Editing a nanobody against ribosome-binding factor A

The target is ribosome-binding factor A from Bacillota, possibly a single domain of it: MNIERVNSELQKRITDILRNDINDPRMDSLGIITIMEVQASSDLDNCKVYISVYGGEAKGNDAIKILQSMSNYIRKLLFERMKIRKVPFLTFHLDNTLDYVSKISSLIDETNKNKK

The starting binder is a nanobody of 125 residues: QVQLVESGGGSVQAGGSLRLSCAASGSLSSSSILGWFRQAPGKEREGVAALSLATGRTYYANSVKGRFTVSLDNAKNTVYLQMNSLKPEDTALYYCAALNFLYGDSGREIGFLYWGQGTQVTVSA

In silico complex, binder last:
Amino acid sequence: MNIERVNSELQKRITDILRNDINDPRMDSLGIITIMEVQASSDLDNCKVYISVYGGEAKGNDAIKILQSMSNYIRKLLFERMKIRKVPFLTFHLDNTLDYVSKISSLIDETNKNKK
Amino acid sequence: QVQLVESGGGSVQAGGSLRLSCAASGSLSSSSILGWFRQAPGKEREGVAALSLATGRTYYANSVKGRFTVSLDNAKNTVYLQMNSLKPEDTALYYCAALNFLYGDSGREIGFLYWGQGTQVTVSA
């Protein structure tokens, strides 16, 4: 199994779950979540999910705590949907490179509000 | 799937110029943001410049304002980073990135970032 393909598939699946399958009201406090990168270990024991959040009330490490509290549920859905022998445990981490991208996202949001 | 391929890196003396290219293939939405990041040895990856496909608006990190320009060639589906007045501290591996926003059934918007493989820029004193 190519680890790059595994990382790409995990990123896609985790994105779909966060988009469509989490109804916990704490998600509203996160604003826009961006999945920056996913790094699964070669033995698939662990998977680091690097994220940025923008526009929400929860900041930095508090947002990570919220996402981490959902990690077992997300892993359960991955197991059900991916049909793989082993699904890694997920840890969520802030990607500190995104302050500039977060500002750009705010600017884009204002522009989109002015368009139909 | 979006695939990003960078080119144009190389070595240059301080004060020189380079132009990086990033060819995008696959499905980019009109709300995508294309951008450039860089990572110097021993440092965290940092955002350098970005361009909105929807509005054409641009953003630059303070360390590169006035020296770097991001632009888009729609005909070639290629984003460029023109780097002028280069300094040794600009030495880094430069990545193209595409940020797509995806909208779910629950009304939640999630960003998804595609990364290129990187192209090396080295600026000698």

In the starting model, the binder's CDR3 loop runs along a target strand spanning Ile32 to Glu37 and reaches the helix carrying Gln11, Thr15, Leu18 and Arg19. CDR1 and CDR2 meet another target helix around Ile104. Residues are numbered sequentially along each chain, not by an antibody scheme. All structures and outcomes here are computed, and none has been checked by experiment. Each variant is made from, and compared with, the best design so far, called the template.

1. Does G111E impair binding to the target? Prediction: yes, binding is impaired, and the template stays. In the template, CDR3 residue Gly111 pairs its backbone with that of the target's Ile33 and Ile35, as neighbouring strands do in a sheet. With glutamate there, no reliable complex is modelled. Such a close approach may leave no room for a side chain, though this cannot be confirmed without a trustworthy pose.

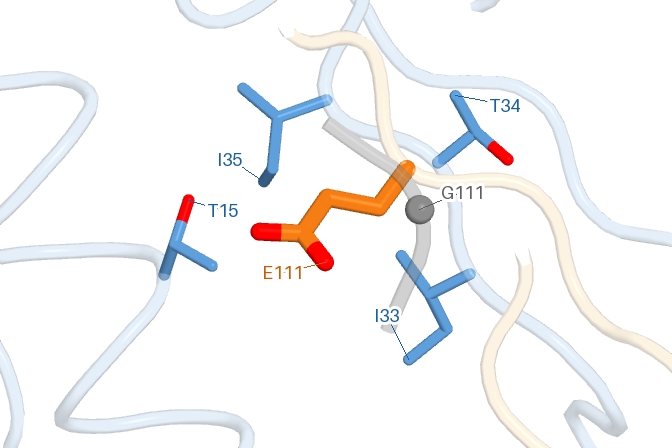
G111E laid onto the template's pose near target Thr15, Ile33, Thr34 and Ile35, with the old side chain gray, the new one orange and target residues blue. Here and below, any dashes link polar atoms that lie close in one sampled model; the text follows the consensus of the predictions, so the two can differ.

2. Does G104Y favour binding or disfavour it? Prediction: it disfavours it, so the edit is dropped. Gly104 in CDR3 only grazes the target's Arg19 and Asn20, and the tyrosine variant finds no dependable placement on the target. A large ring may crowd this spot or change the shape of the loop.

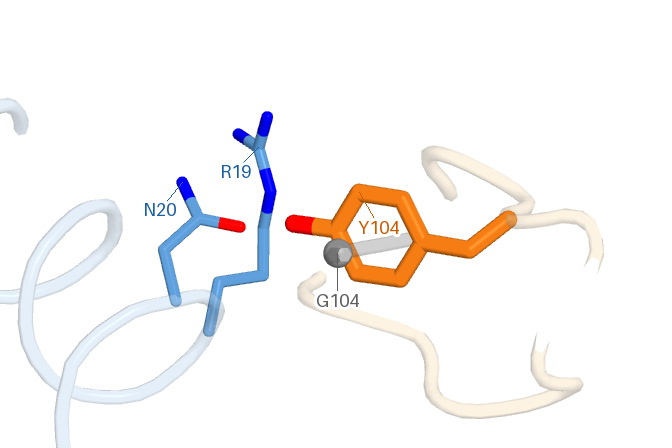
G104Y laid onto the template's pose beside target Arg19 and Asn20.

3. Would the L102F variant bind more weakly than the template, or more strongly? Prediction: much more strongly, and it becomes the template. Leu102 in CDR3 rests against the target's Arg19, while phenylalanine reaches Thr15 as well. A flat ring can lie along the carbon chain of an arginine, which may help in this version of the loop. The binder's Glu109 also gains contact with the target's Ile32 and a hydrogen bond to Asn112, so the benefit may extend beyond the ring itself.

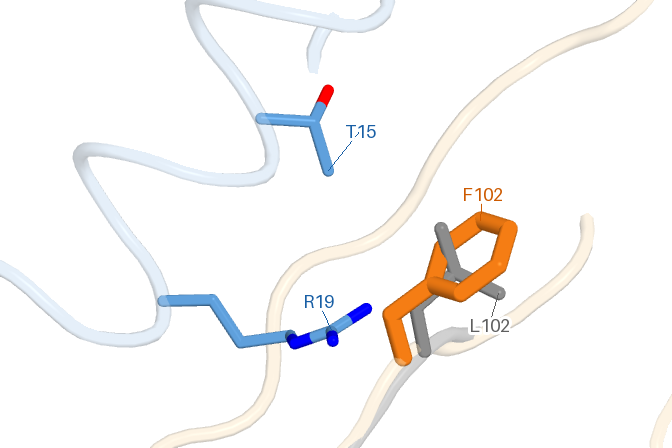
L102F with target Thr15 and Arg19.

4. Which binds the target more tightly, the F112L variant or the template? Prediction: the variant, which is carried forward. Phe112 in CDR3 lies against the target's Gln11, Lys12 and Thr15. Leucine keeps Gln11, gives up the others and meets Ile35. The smaller, branched side chain plausibly fits better between helix and strand, where Ile35 offers a nonpolar partner. The gain comes even though the backbone of the binder's Leu113 loses its hydrogen bond to Gln11.

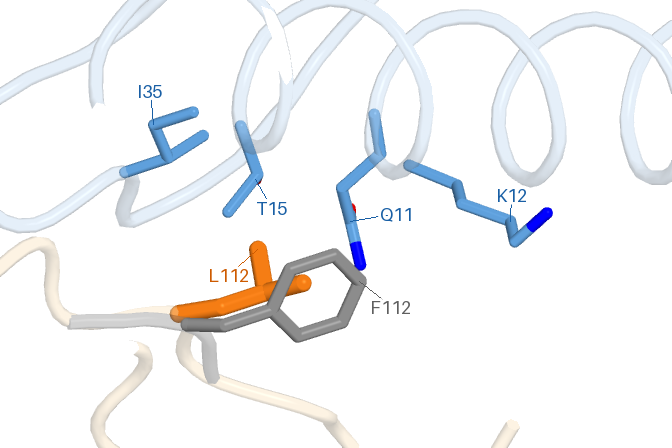
F112L with target Gln11, Lys12, Thr15 and Ile35.

5. Does R108M weaken binding? Prediction: yes, by a wide margin, and the template is unchanged. Arg108 in CDR3 hydrogen-bonds to the backbone of the target's Leu18 and Ile22 while leaning on Arg19 and Met27. Methionine retains only Met27. It has much of arginine's length but cannot donate side-chain hydrogen bonds, so the loop probably loses an anchor. Nearby, the binder's Asp105 loses its backbone bond to the target's Asn20, and Ile110 parts from the target's Thr15.

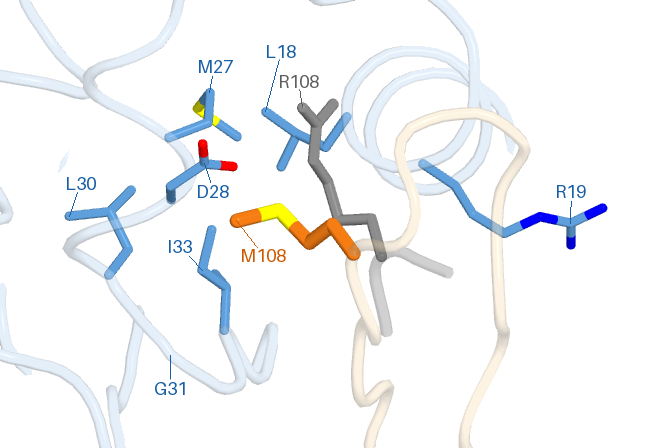
R108M with target residues including Leu18, Arg19 and Met27.

6. Do L99R and G111I together help binding or hinder it? Prediction: they hinder it greatly, and neither is kept. In the template's CDR3, Leu99 sits loosely near the target's Thr34, Ile104 and Ile108, and Gly111 pairs with the target strand. The variant yields no credible complex. A charge beside isoleucines and a branched side chain at the strand pairing could each be costly. Their effects cannot be separated, although the result echoes G111E.

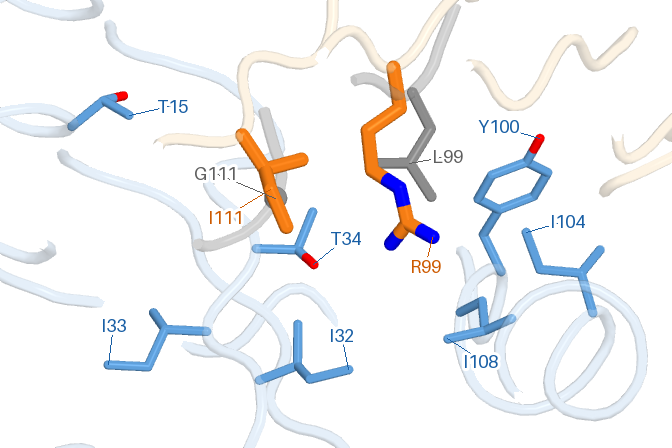
G111I and L99R laid onto the template's pose near target Ile33, Thr34, Ile104 and Ile108.

7. Would the E109I variant be a weaker binder than the template, or a stronger one? Prediction: stronger, most likely, and it takes over as the template. In the outgoing template, CDR3 residue Glu109 just lies against the target's Ile32. Isoleucine keeps that contact, adds the target's Asn112 and forms a backbone hydrogen bond with its Ile33. A nonpolar side chain that favours strand conformations seems a better neighbour for Ile32 than a charged one.

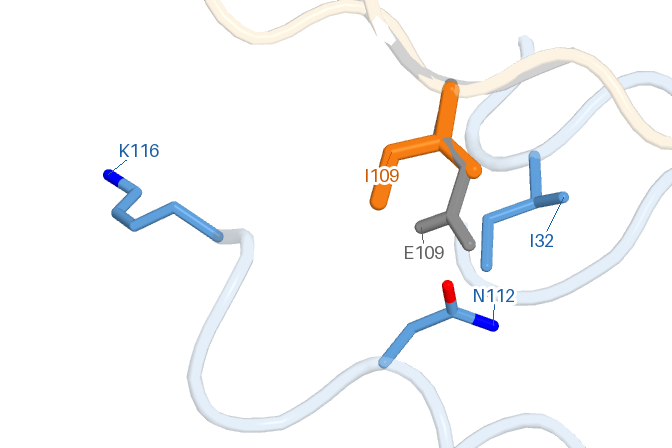
E109I with target Ile32, Asn112 and Lys116.

8. Compare the variant carrying S52H and I110Y with the template: which binds more tightly? Prediction: the template, by far, so it stays. Ser52 in CDR2 touches the target's Leu107 and hydrogen-bonds to Thr111, whereas histidine merely brushes Thr111. In CDR3, Ile110 nestles among the target's Thr15, Leu18, Arg19 and Ile33. Tyrosine loses Thr15 and bonds to the backbone of Leu18, while the binder's Arg108 gives up its own bond there and gains a salt bridge to the target's Asp28. Either larger side chain could be disturbing the fit.

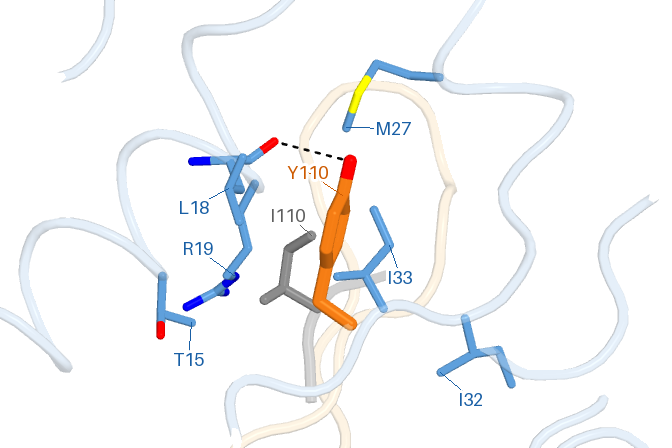
I110Y with target residues including Thr15, Leu18, Arg19 and Ile33.

9. Does Y103W impair binding? Prediction: no, binding is left about the same, and the template keeps its tyrosine. Tyr103 in CDR3 hydrogen-bonds to the target's Asn112 and lies against Lys115. Tryptophan does both, as suits another aromatic ring with a hydrogen-bond donor. Its backbone also bonds to the target's Arg19, while the binder's Gln1 loses a bond to the target's Ser8, with no clear net effect.

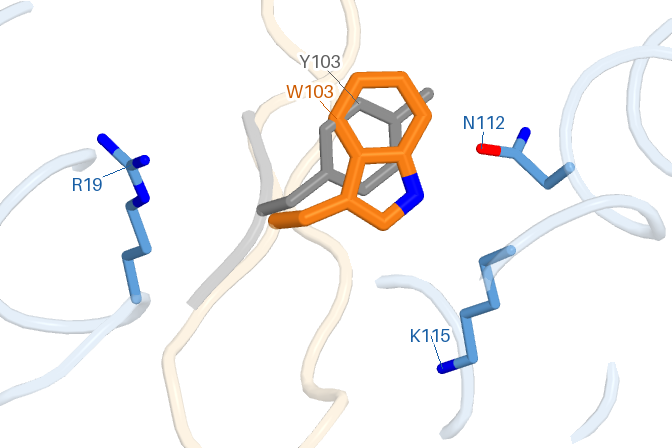
Y103W with target Arg19, Asn112 and Lys115.

10. Does I109R favour binding or disfavour it? Prediction: it disfavours it, and isoleucine stays. Arginine at this CDR3 position still reaches the target's Ile32 and Asn112, but the backbone bond to its Ile33 disappears. The binder's framework residue Phe37 also leaves the target's Leu98. Isoleucine has now outdone side chains of both charges here, which suggests a preference for a compact nonpolar group.

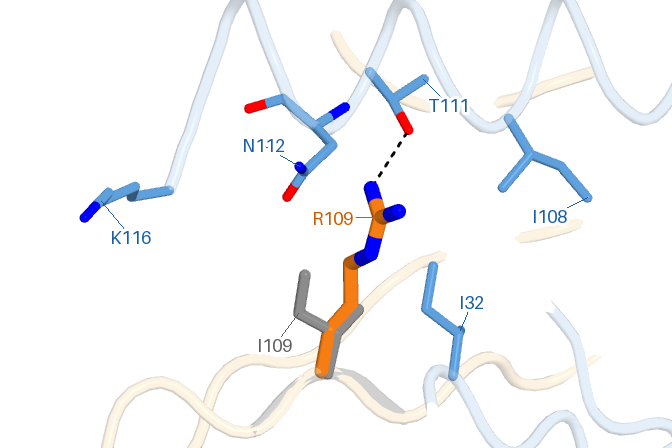
I109R with target residues including Ile32, Ile108 and Asn112.

11. Would the G104P variant bind more weakly or more strongly than the template? Prediction: more weakly, so it is set aside. Proline turns this CDR3 position's faint contact with the target's Arg19 into a firmer one. However, the neighbouring binder residue Asp105 loses its backbone bond to the target's Asn20, and more distant contacts shift. Proline's rigid ring may restrict the loop in a way that outweighs the added contact.

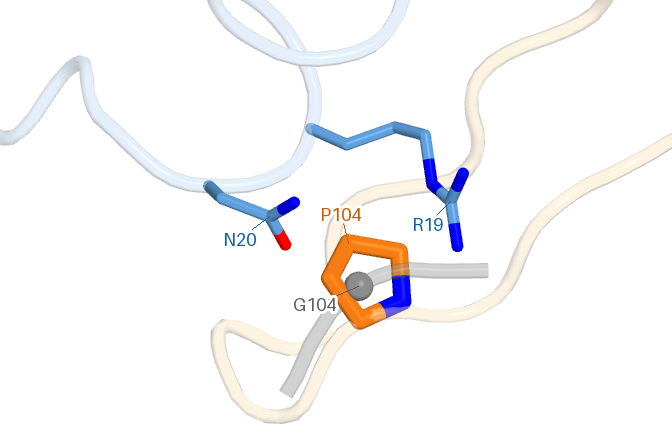
G104P with target Arg19 and Asn20.

12. Between the F102I variant and the template, which binds more tightly? Prediction: the template, which is retained. Like phenylalanine, isoleucine at this CDR3 position touches the target's Thr15 and Arg19, and the variant even gains some contacts elsewhere. The contacts therefore do not explain the decline. Isoleucine branches close to the backbone, and that shape may suit the loop less well.

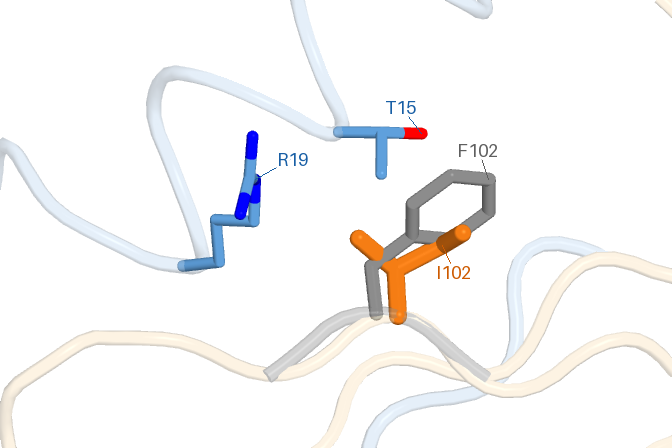
F102I with target Thr15 and Arg19.

13. Do L99F and F102D together impair binding? Prediction: yes, severely, and both are discarded. In CDR3, Leu99 touches the target's Ile108, and phenylalanine extends to Thr34, Tyr100 and Ile104 too. Asp102, however, loses the target's Thr15 and scarcely reaches Arg19, forming no salt bridge despite the opposite charge. The binder's Arg108 and Ile109 lose their bonds to the backbone of the target's Leu18 and Ile33, respectively. Lost nonpolar contact at 102 or crowding at 99 could be responsible.

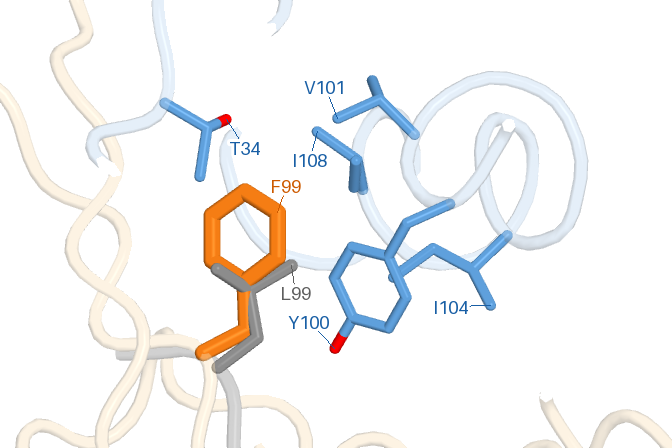
L99F with target residues including Thr34, Tyr100, Ile104 and Ile108.

14. Does combining F102L and Y103R favour binding or disfavour it? Prediction: it disfavours it, and the template stands. Of these adjacent CDR3 residues, Leu102 keeps the target's Arg19 but loses Thr15. Arg103 gives up tyrosine's hydrogen bond to the target's Asn112 and only skims Arg19, Lys115 and Lys116. A positive charge is plausibly unwelcome among these positive neighbours, but the pair does not isolate that effect.

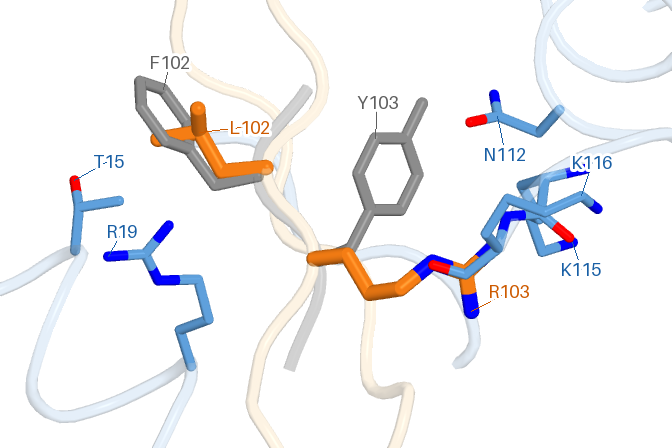
Y103R and F102L with target Thr15, Arg19, Asn112, Lys115 and Lys116.

15. Would the variant with F102L and G104S bind more weakly than the template, or more strongly? Prediction: more strongly, and it becomes the template. In CDR3, Leu102 again keeps only the target's Arg19, but Ser104 now rests against that residue too, and the binder's Leu112 picks up the target's Thr15. Framework residues Glu44 and Glu46 replace Phe37 against the target's Leu98. The binder's Asp105 and Ile109 lose their backbone bonds, so neither bond appears essential. Serine may add contact without tyrosine's bulk or proline's rigidity, though the credit belongs to the pair.

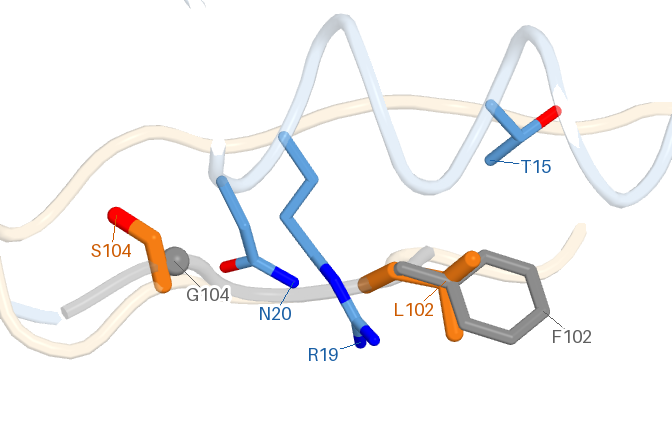
F102L and G104S with target Thr15, Arg19 and Asn20.

16. Compare the S52T variant with the template: which binds more tightly? Prediction: the template does, and serine stays. Both side chains at this CDR2 position touch the target's Leu107. With threonine, the binder's Phe101 gains the target's Ile32, but CDR1 residue Ile33 loses the target's Ile104, and Glu44 and Glu46 leave its Leu98. The extra methyl group may nudge the whole nanobody into a poorer position.

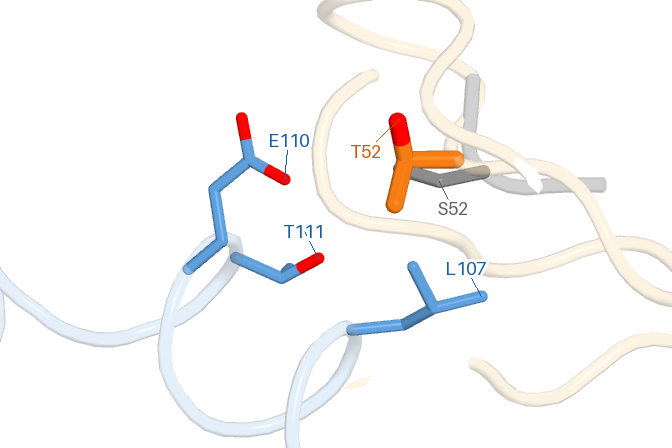
S52T with target Leu107, Glu110 and Thr111.

The best design overall is variant 15, which carries G104S, E109I and F112L, with position 102 back at its original leucine. It is predicted to bind far better than the starting nanobody, and its interface is modelled with confidence.

Its sequence is: QVQLVESGGGSVQAGGSLRLSCAASGSLSSSSILGWFRQAPGKEREGVAALSLATGRTYYANSVKGRFTVSLDNAKNTVYLQMNSLKPEDTALYYCAALNFLYSDSGRIIGLLYWGQGTQVTVSA

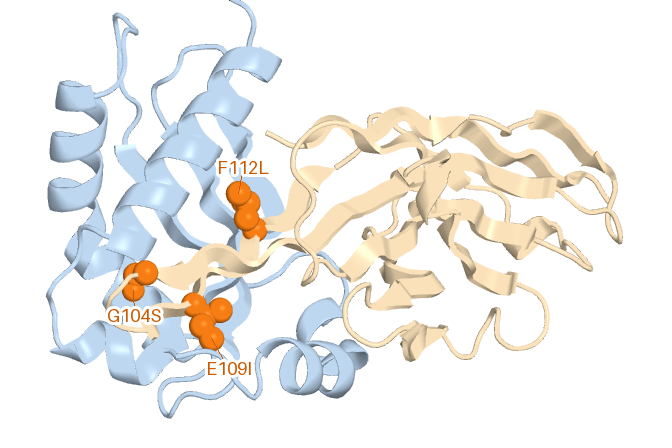
The whole final complex, with the target pale blue, the binder pale orange and side chains that differ from the start shown as orange spheres.

What does this target want from a binder? The predictions favour a CDR3 that pairs with the target's Ile33 and Ile35 through Gly111 and Leu113, flanked by aliphatic side chains: isoleucine at 109 and 110, and leucine at 112. Arg108 appears to anchor the loop to the backbone of the target's Leu18 and Ile22. Position 103 suits an aromatic hydrogen-bond donor facing the target's Asn112 and Lys115. Against the target's Arg19, the models favour phenylalanine at 102 when 104 is glycine, or better still leucine paired with serine. A small serine at 52 sits against the target's Leu107, on the helix that the binder's Ile33, Arg57, Tyr59 and Phe101 also cover.

The predictions argue against replacing Gly111, removing the polar tip of Arg108, placing a charge at 109 or enlarging Ser52. They also disfavour isoleucine at 102 and tyrosine or proline at 104. Added contacts alone do not foretell a gain, and the fit of the whole loop seems to matter more.